# Binder variants against a Spirochaetia beta-galactosidase beta subunit

This site on the beta subunit of a Spirochaetia beta-galactosidase poses a mixed chemical problem. A strand edge offers backbone hydrogen bonds, while a helix and nearby strands set aromatic and aliphatic side chains among charged ones, which are costly to bury without a partner.

Target sequence: MLLDLLDNLEWYRLLHPKMQTVIDILDRSLPYEDAVGQHRVDNLSYQILTYMTDEQGVMQSAAERQLHVMLEGEELFSLQDDGQPLVVARFTVSSFVLVAKGEVYRHQQVLNTSCAVKKVVFRLPESEL

Starting minibinder, 63 residues: HPPKIKVLMREYSIIGGKKYLIVIWKIKRPDAKDEFEEFLRELLRIKEEEGYRIVLIRIQALN

Modelled complex:
């Protein structure tokens, strides 16, 4: 799991050949205006999500490498292993979290006060394919 | 030439039978890109060659 400010996303370009495409999409502000649901632009798939944070949040497993970008709101984001939180981070507007394939995370969890979240999740499958 | 990034934690751990490299860091200078990219290449080598799962967290500077 990698976490940084969105302004630094270009520093991570070596991680995936499509990272430049992600940067270009964000620079065009497409996810900020896109409707909730699935999108595909320049052979890159992404999803727009909205939800309210709550005390429990939601635990999920990453079926593939995912880049989460916080567009509106905030949440707690934690990396899980065997039901234990390894790392708990503040995931706020203009930040990203890169989740590796097979990592288990909890998100949608209240940070301060329950709020509406809008995020984009880019799918970045392993380059071995 | 003074460092442009500061590594606050670099911990090699075995948790649940899995190898983790946990790195917490911050920017000291806004022009730290090249130094960070070199550090990121080092972390990726450790992942590929030694089988560590990388956790890399930038601590947000106050204000």
């Amino acid at each position: 799991m990698l976490l940084d400010l969105l302004d630094n996303l270009e520093w991570y370009r070596l991680l995936h050949p499509k990272m430049q495409t992600v940067i270009d999409i964000l620079d065009r502000s497409l996810p900020y205006e896109d409707a909730v649901g699935q999108h595909r632009v320049d052979n890159l798939s992404y999803q727009i999500l909205t939800y309210m944070t709550d005390e429990q949040g939601v635990m999920q497993s990453a079926a593939e490498r995912q880049l989460h970008v916080m567009l509106e709101g905030e949440e707690l984001f934690s990396l899980q292993d065997d039901g234990q939180p390894l790392v708990v981070a503040r995931f706020t507007v203009s930040s990203f979290v890169l989740v590796a394939k097979g990592e288990v995370y909890r998100h949608q969890q209240v940070l301060n006060t329950s709020c509406a979240v809008k995020k984009v999740v880019f799918r970045l499958p392993e380059s071995e394919l | 030439h003074p460092p442009k990034i500061k590594v606050l934690m670099r911990e090699y751990s075995i948790i649940g039978g899995k190898k983790y490299l946990i790195v917490i860091w911050k920017i000291k200078r806004p022009d730290a890109k090249d130094e960070f990219e070199e550090f990121l290449r080092e972390l990726l080598r450790i992942k590929e060659e030694e089988g560590y799962r990388i956790v890399l967290i930038r601590i947000q500077a106050l204000n």

Binding has not been measured; all structures and outcomes here are computed predictions. Each step swaps binder residues in the working design, the best so far.

## 1. p.Leu40Gln

Leu40, on the binder's helix, rests against target Tyr12, Leu14 and Leu15. In the prediction, p.Leu40Gln appears highly detrimental to binding and is dropped. Glutamine hydrogen-bonds to the backbone of target Trp11 but loses Leu14, probably a poor trade on this hydrophobic patch.

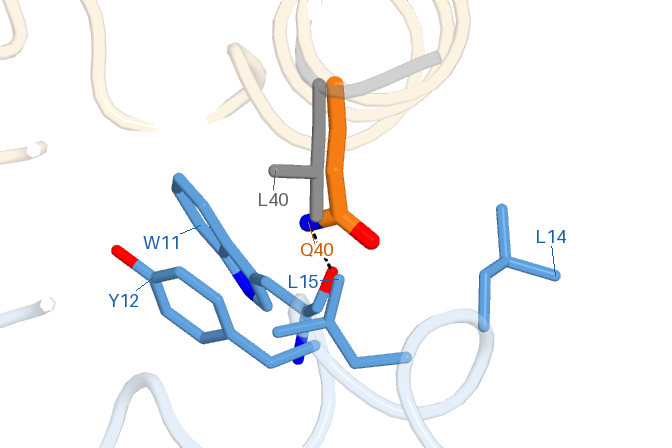
Binder p.Leu40Gln, old side chain gray and new orange, with target Trp11, Tyr12, Leu14 and Leu15 in blue. In every panel, a dashed line is a polar contact in that particular model; only those that persist from model to model count as bonds in the text.

## 2. p.Lys33Arg and p.Arg41Lys

On the same helix, Lys33 touches target Trp11 near the like-charged Arg13, and binder Arg41 touches target Leu14. The variant's predicted grip neither tightens nor loosens appreciably, so neither swap stays. Both contacts persist, as suits conservative exchanges, and Arg33 adds a salt bridge to target Glu10.

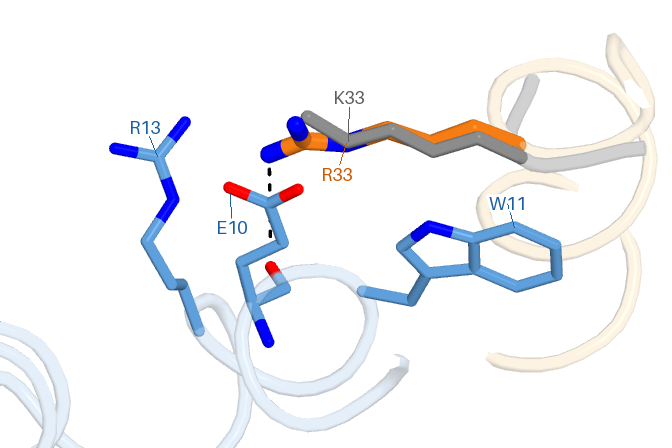
Binder p.Lys33Arg with target Glu10, Trp11 and Arg13.

## 3. p.Phe36Asp

The binder's helical Phe36 lies against target Trp11 and Tyr12. Under p.Phe36Asp, the interface is expected to become far weaker, so phenylalanine remains. The variant cannot be placed reliably; a small, charged side chain presumably covers these rings poorly.

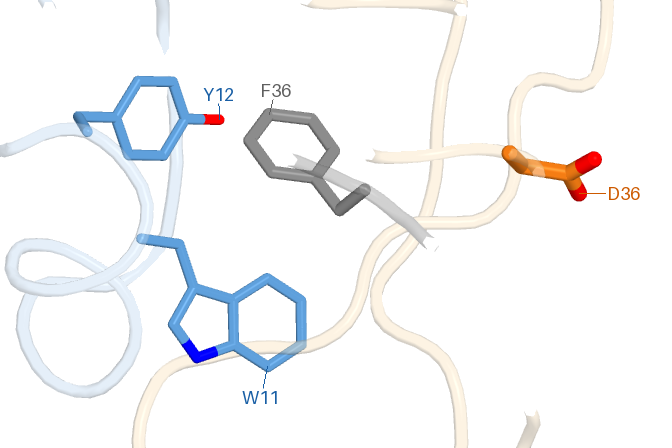
Binder p.Phe36Asp, overlaid on the earlier design's pose, with target Trp11 and Tyr12.

## 4. p.Lys33Arg and p.Phe36Ile

Binder Lys33 and Phe36 share target Trp11, and Phe36 also reaches Tyr12. Should both swaps be made, predicted recognition will deteriorate sharply, so both are dropped. No dependable bound arrangement emerges. Losing the aromatic ring is a plausible cause, though it is not isolated here.

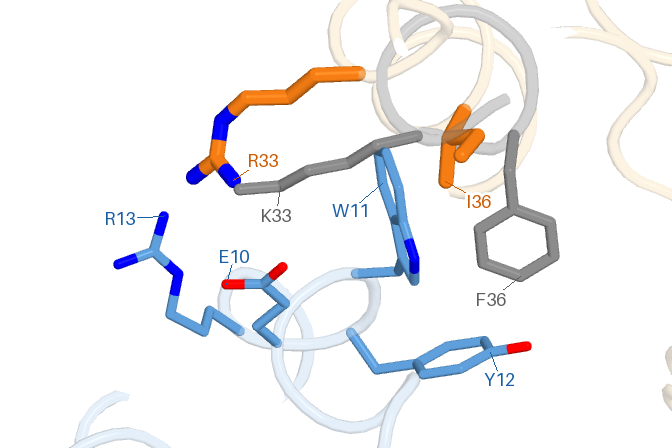
Binder p.Lys33Arg and p.Phe36Ile with target Glu10, Trp11, Tyr12 and Arg13.

## 5. p.Ile22Phe

Ile22, on the binder's second strand, has no consistent target contact. As modelled, p.Ile22Phe appears beneficial to binding and joins the working design. The ring reaches target Leu86 and Val87, likely burying hydrophobic surface beyond isoleucine's reach.

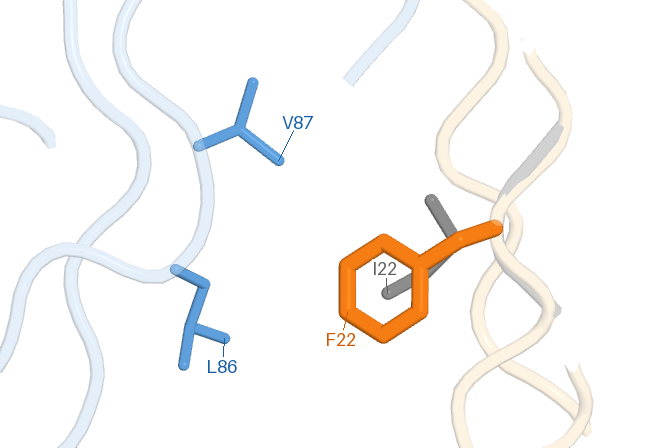
Binder p.Ile22Phe with target Leu86 and Val87.

## 6. p.Tyr20Lys

Tyr20, on that same strand, leans on target Leu86. The computed grip of the p.Tyr20Lys variant loosens greatly, so tyrosine stays. The binder's placement becomes uncertain; a flexible, charged chain probably cannot shield leucine as a broad ring does.

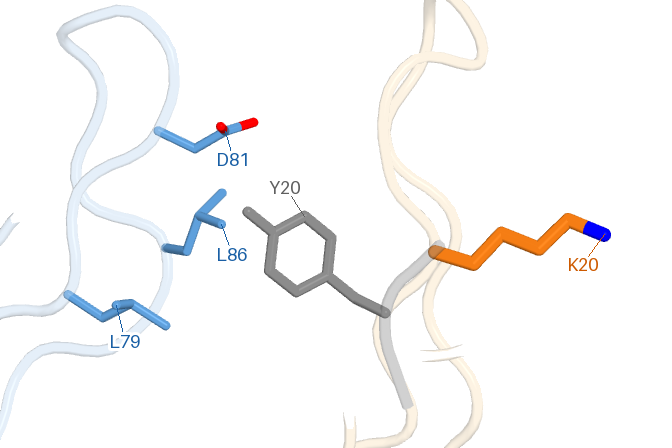
Binder p.Tyr20Lys with target Leu79, Asp81 and Leu86.

## 7. p.Leu40Ala and p.Leu56Val

Binder Leu40 covers target Tyr12, Leu14 and Leu15. Leu56, on the binder's third strand, pairs its backbone with target Met1 and Leu3 and touches Leu2. Under these swaps, the modelled interface becomes far weaker, and neither is kept. The complex is too uncertain to interpret, but either shortened side chain could leave a hydrophobic gap.

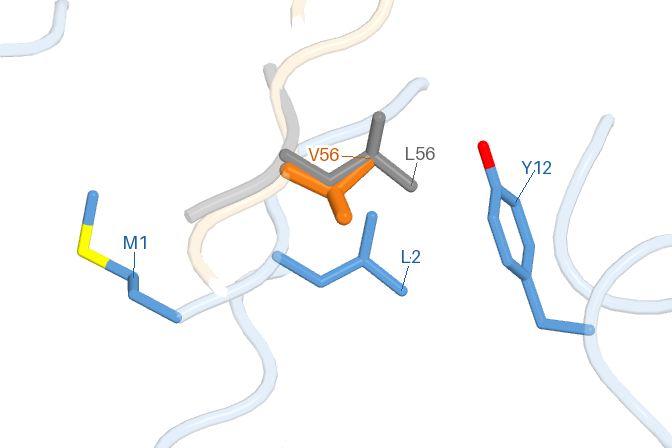
Binder p.Leu56Val with target Met1, Leu2 and Tyr12.

## 8. p.Phe36His

Binder Phe36 sits against target Trp11 and Tyr12. Should p.Phe36His be made, recognition is predicted to deteriorate, so the working design stands. Histidine keeps both contacts and hydrogen-bonds to Tyr12, yet its smaller, more polar ring probably suits this surface less well.

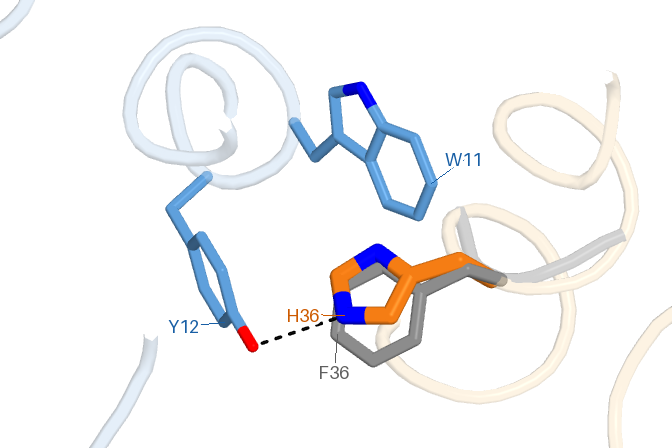
Binder p.Phe36His with target Trp11 and Tyr12.

## 9. p.Lys33Leu

In the working design, Lys33 forms a salt bridge with target Glu10, besides touching Trp11 near Arg13. Computationally, p.Lys33Leu appears detrimental to binding and is set aside. Leucine keeps only Trp11, suggesting that attraction to Glu10 outweighs repulsion from Arg13. The tolerated arginine of step 2 fits that reading.

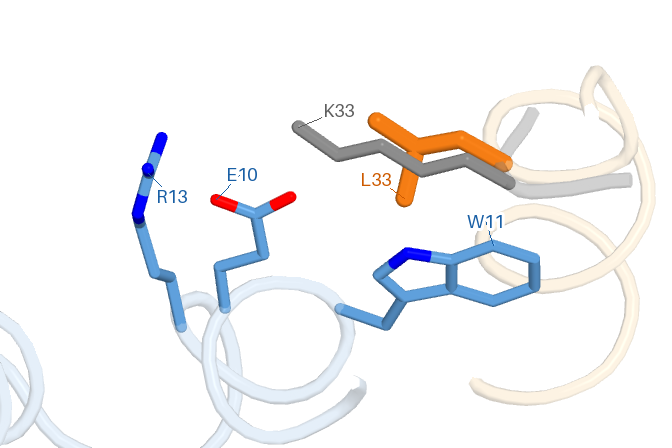
Binder p.Lys33Leu with target Glu10, Trp11 and Arg13.

## 10. p.Phe36Met and p.Ile54Val

Binder Phe36 meets target Trp11 and Tyr12, while Ile54, on the binder's third strand, pairs with the backbone of target Met1. The variant's predicted grip loosens severely, and both swaps are discarded. Those contacts survive, but binder Trp25 loses target Trp11 and binder Leu40 loses target Leu15. Either swap may be unsettling the surrounding packing.

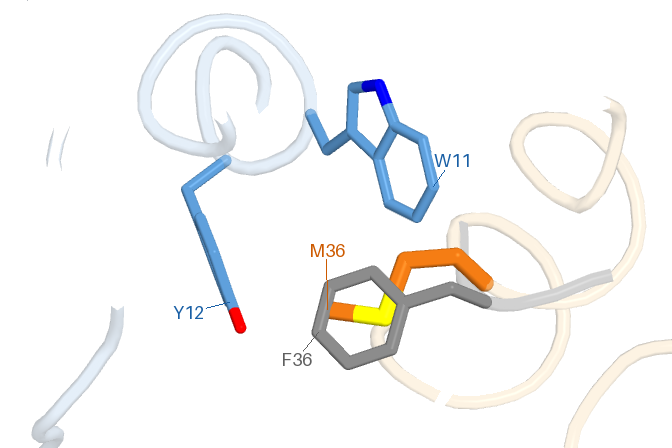
Binder p.Phe36Met with target Trp11 and Tyr12.

## 11. p.Gly16Asn and p.Ile27Pro

Gly16, in a binder loop, grazes target Asp81; Ile27, on the binder's second strand, contacts target Trp11. Under this pair, the interface is expected to become stronger, and both are carried forward.

Asn16 touches and hydrogen-bonds to target Asp81, which also gains packing from binder Lys18 and a hydrogen bond from binder Tyr20. Pro27 only brushes Trp11. Better partnering of the carboxylate may help, as may proline's rigidity, but their shares cannot be separated.

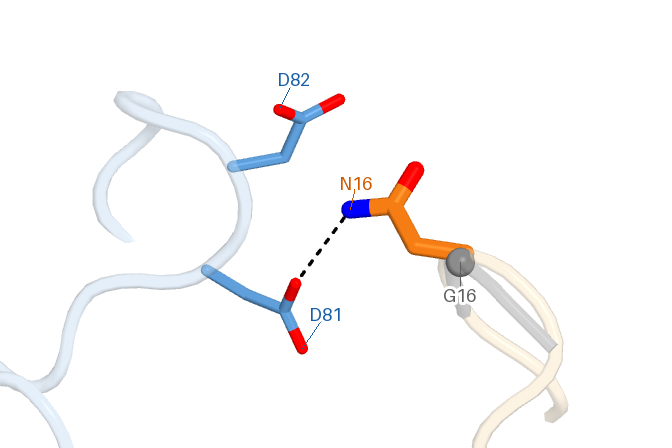
Binder p.Gly16Asn with target Asp81 and Asp82.

## 12. p.Asn16Asp and p.Leu40Glu

Binder Asn16 hydrogen-bonds to target Asp81, and binder Leu40 covers target Tyr12, Leu14 and Leu15. Should both become acids, modelled recognition will deteriorate steeply, so neither swap is adopted. With no trustworthy placement, repulsion from Asp81 and a charge on the hydrophobic patch both remain plausible causes.

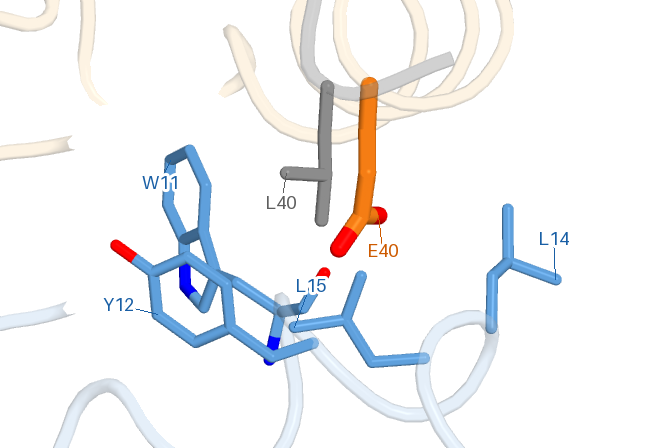
Binder p.Leu40Glu with target Trp11, Tyr12, Leu14 and Leu15.

## 13. p.Ile54Leu and p.Val55Lys

Binder Ile54 pairs with the backbone of target Met1, and its strand neighbour Val55 skims target Met1, Leu79 and Val87. The pair appears highly detrimental to predicted binding and is dropped.

Leu54 adds target Leu2, while Lys55 presses on valine's partners and forms a salt bridge with target Glu103. Binder Asn16 loses its packing against target Asp81. These contacts, mostly gains, do not explain the result.

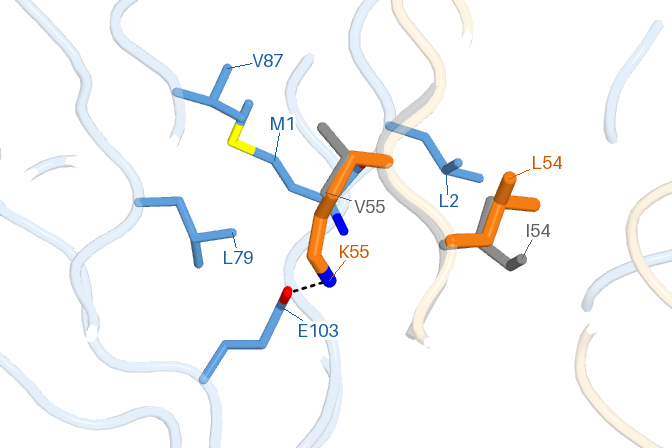
Binder p.Ile54Leu and p.Val55Lys with target Met1, Leu2, Leu79, Val87 and Glu103.

## 14. p.Phe36Ile and p.Leu40Ile

Together, binder Phe36 and Leu40 cover target Trp11, Tyr12, Leu14 and Leu15. The variant's computed grip loosens greatly, so both originals stay. Ile40 keeps leucine's partners, but Ile36 loses Tyr12 and binder Ala32 loses Trp11. Beta-branched side chains may fit this surface, or the binder's own helix, less well.

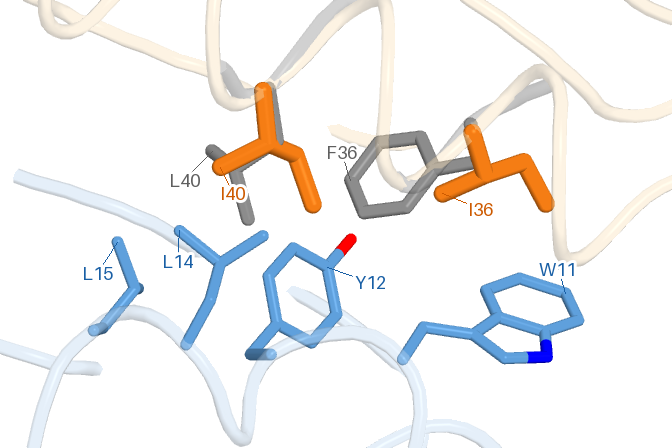
Binder p.Phe36Ile and p.Leu40Ile with target Trp11, Tyr12, Leu14 and Leu15.

## 15. p.Val55Tyr

Binder Val55 makes only glancing contact with target Met1, Leu79 and Val87. Under p.Val55Tyr, the predicted interface becomes far weaker, so valine remains. Tyrosine lies against Met1 and Val87, while binder Arg58 trades contact with target Leu5 for a hydrogen bond to target Asn8. The added bulk may displace the paired strand, as lysine might in step 13.

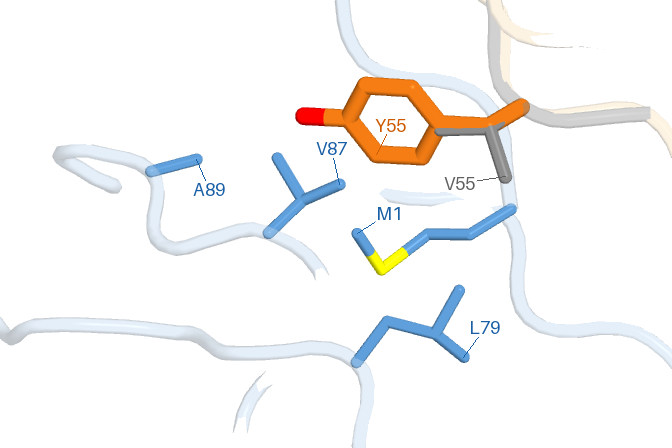
Binder p.Val55Tyr with target Met1, Leu79, Val87 and Ala89.

## 16. p.Glu11Lys

Glu11, on the binder's first strand, has no lasting target contact. Should p.Glu11Lys be made, recognition is expected to continue essentially unaltered, and the swap is not kept. Lysine also finds no steady partner, which probably explains the tolerance. Elsewhere, binder Arg58 gains a hydrogen bond to target Asn8 and binder Ala61 meets target Leu3, without evident benefit.

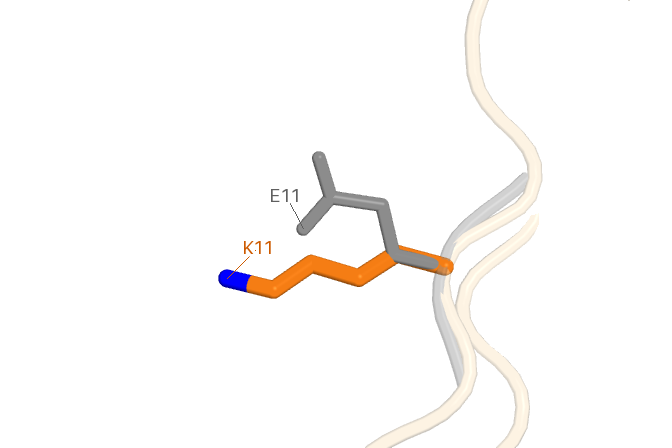
Binder p.Glu11Lys, with no target residue near enough to draw.

## 17. p.Arg58Asn

Arg58, on the binder's third strand, pairs with the backbone of target Leu3, touches target Asp4 and Leu5, and forms a salt bridge with Asp4. In the prediction, p.Arg58Asn appears beneficial to binding and is kept.

Asparagine preserves the backbone pairing and hydrogen-bonds to Asp4. Binder Gln60 and Ala61 now reach target Leu5 and Leu3 respectively, and binder Asn16 adds a hydrogen bond to the backbone of target Asp81. The shorter side chain may let the binder's tail settle closer.

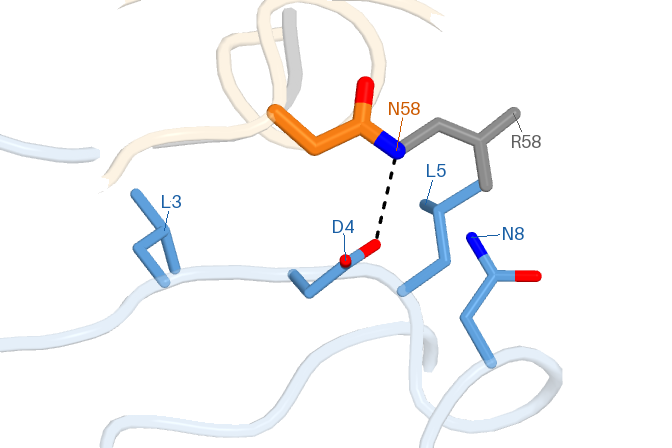
Binder p.Arg58Asn with target Leu3, Asp4, Leu5 and Asn8.

## What the predictions favor

The best design carries p.Gly16Asn, p.Ile22Phe, p.Ile27Pro and p.Arg58Asn. It ranks far above the start, and its interface is confidently predicted.

Final sequence: HPPKIKVLMREYSIINGKKYLFVIWKPKRPDAKDEFEEFLRELLRIKEEEGYRIVLINIQALN

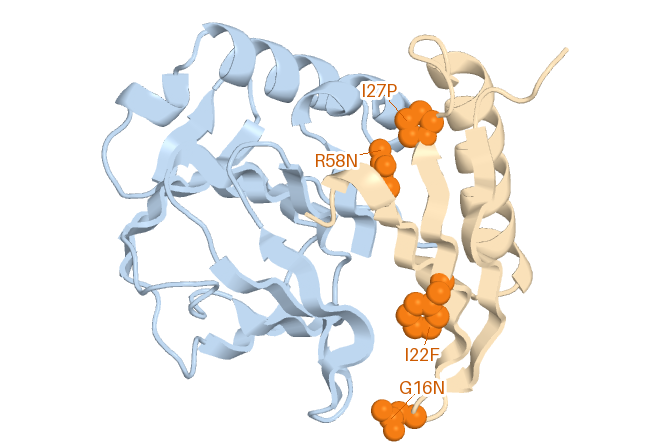
The final complex, target pale blue and binder pale orange, with side chains that differ from the start as orange spheres.

Against the target helix, from Trp11 to Leu15, the predictions favor binder Phe36 and Leu40, flanked by a positive residue at 33 for target Glu10. Every variant altering 36 or 40 fares worse, although the hydrophobic replacements all come with a second swap.

Over target Leu86, they favor aromatic rings at binder positions 20 and 22. Around target Asp81, they favor hydrogen-bond donors and positive charge from binder Asn16, Lys18 and Tyr20, with Asn16 tested only alongside Pro27.

Along the target's first strand, the favored design pairs its backbone through Ile54, Leu56 and Asn58, keeping a small valine at 55 and a short polar side chain at 58. The predictions argue against polar or charged residues at 36 and 40, lysine at 20 and bulk at 55, and an extra hydrogen bond or salt bridge is not by itself a sign of a better design.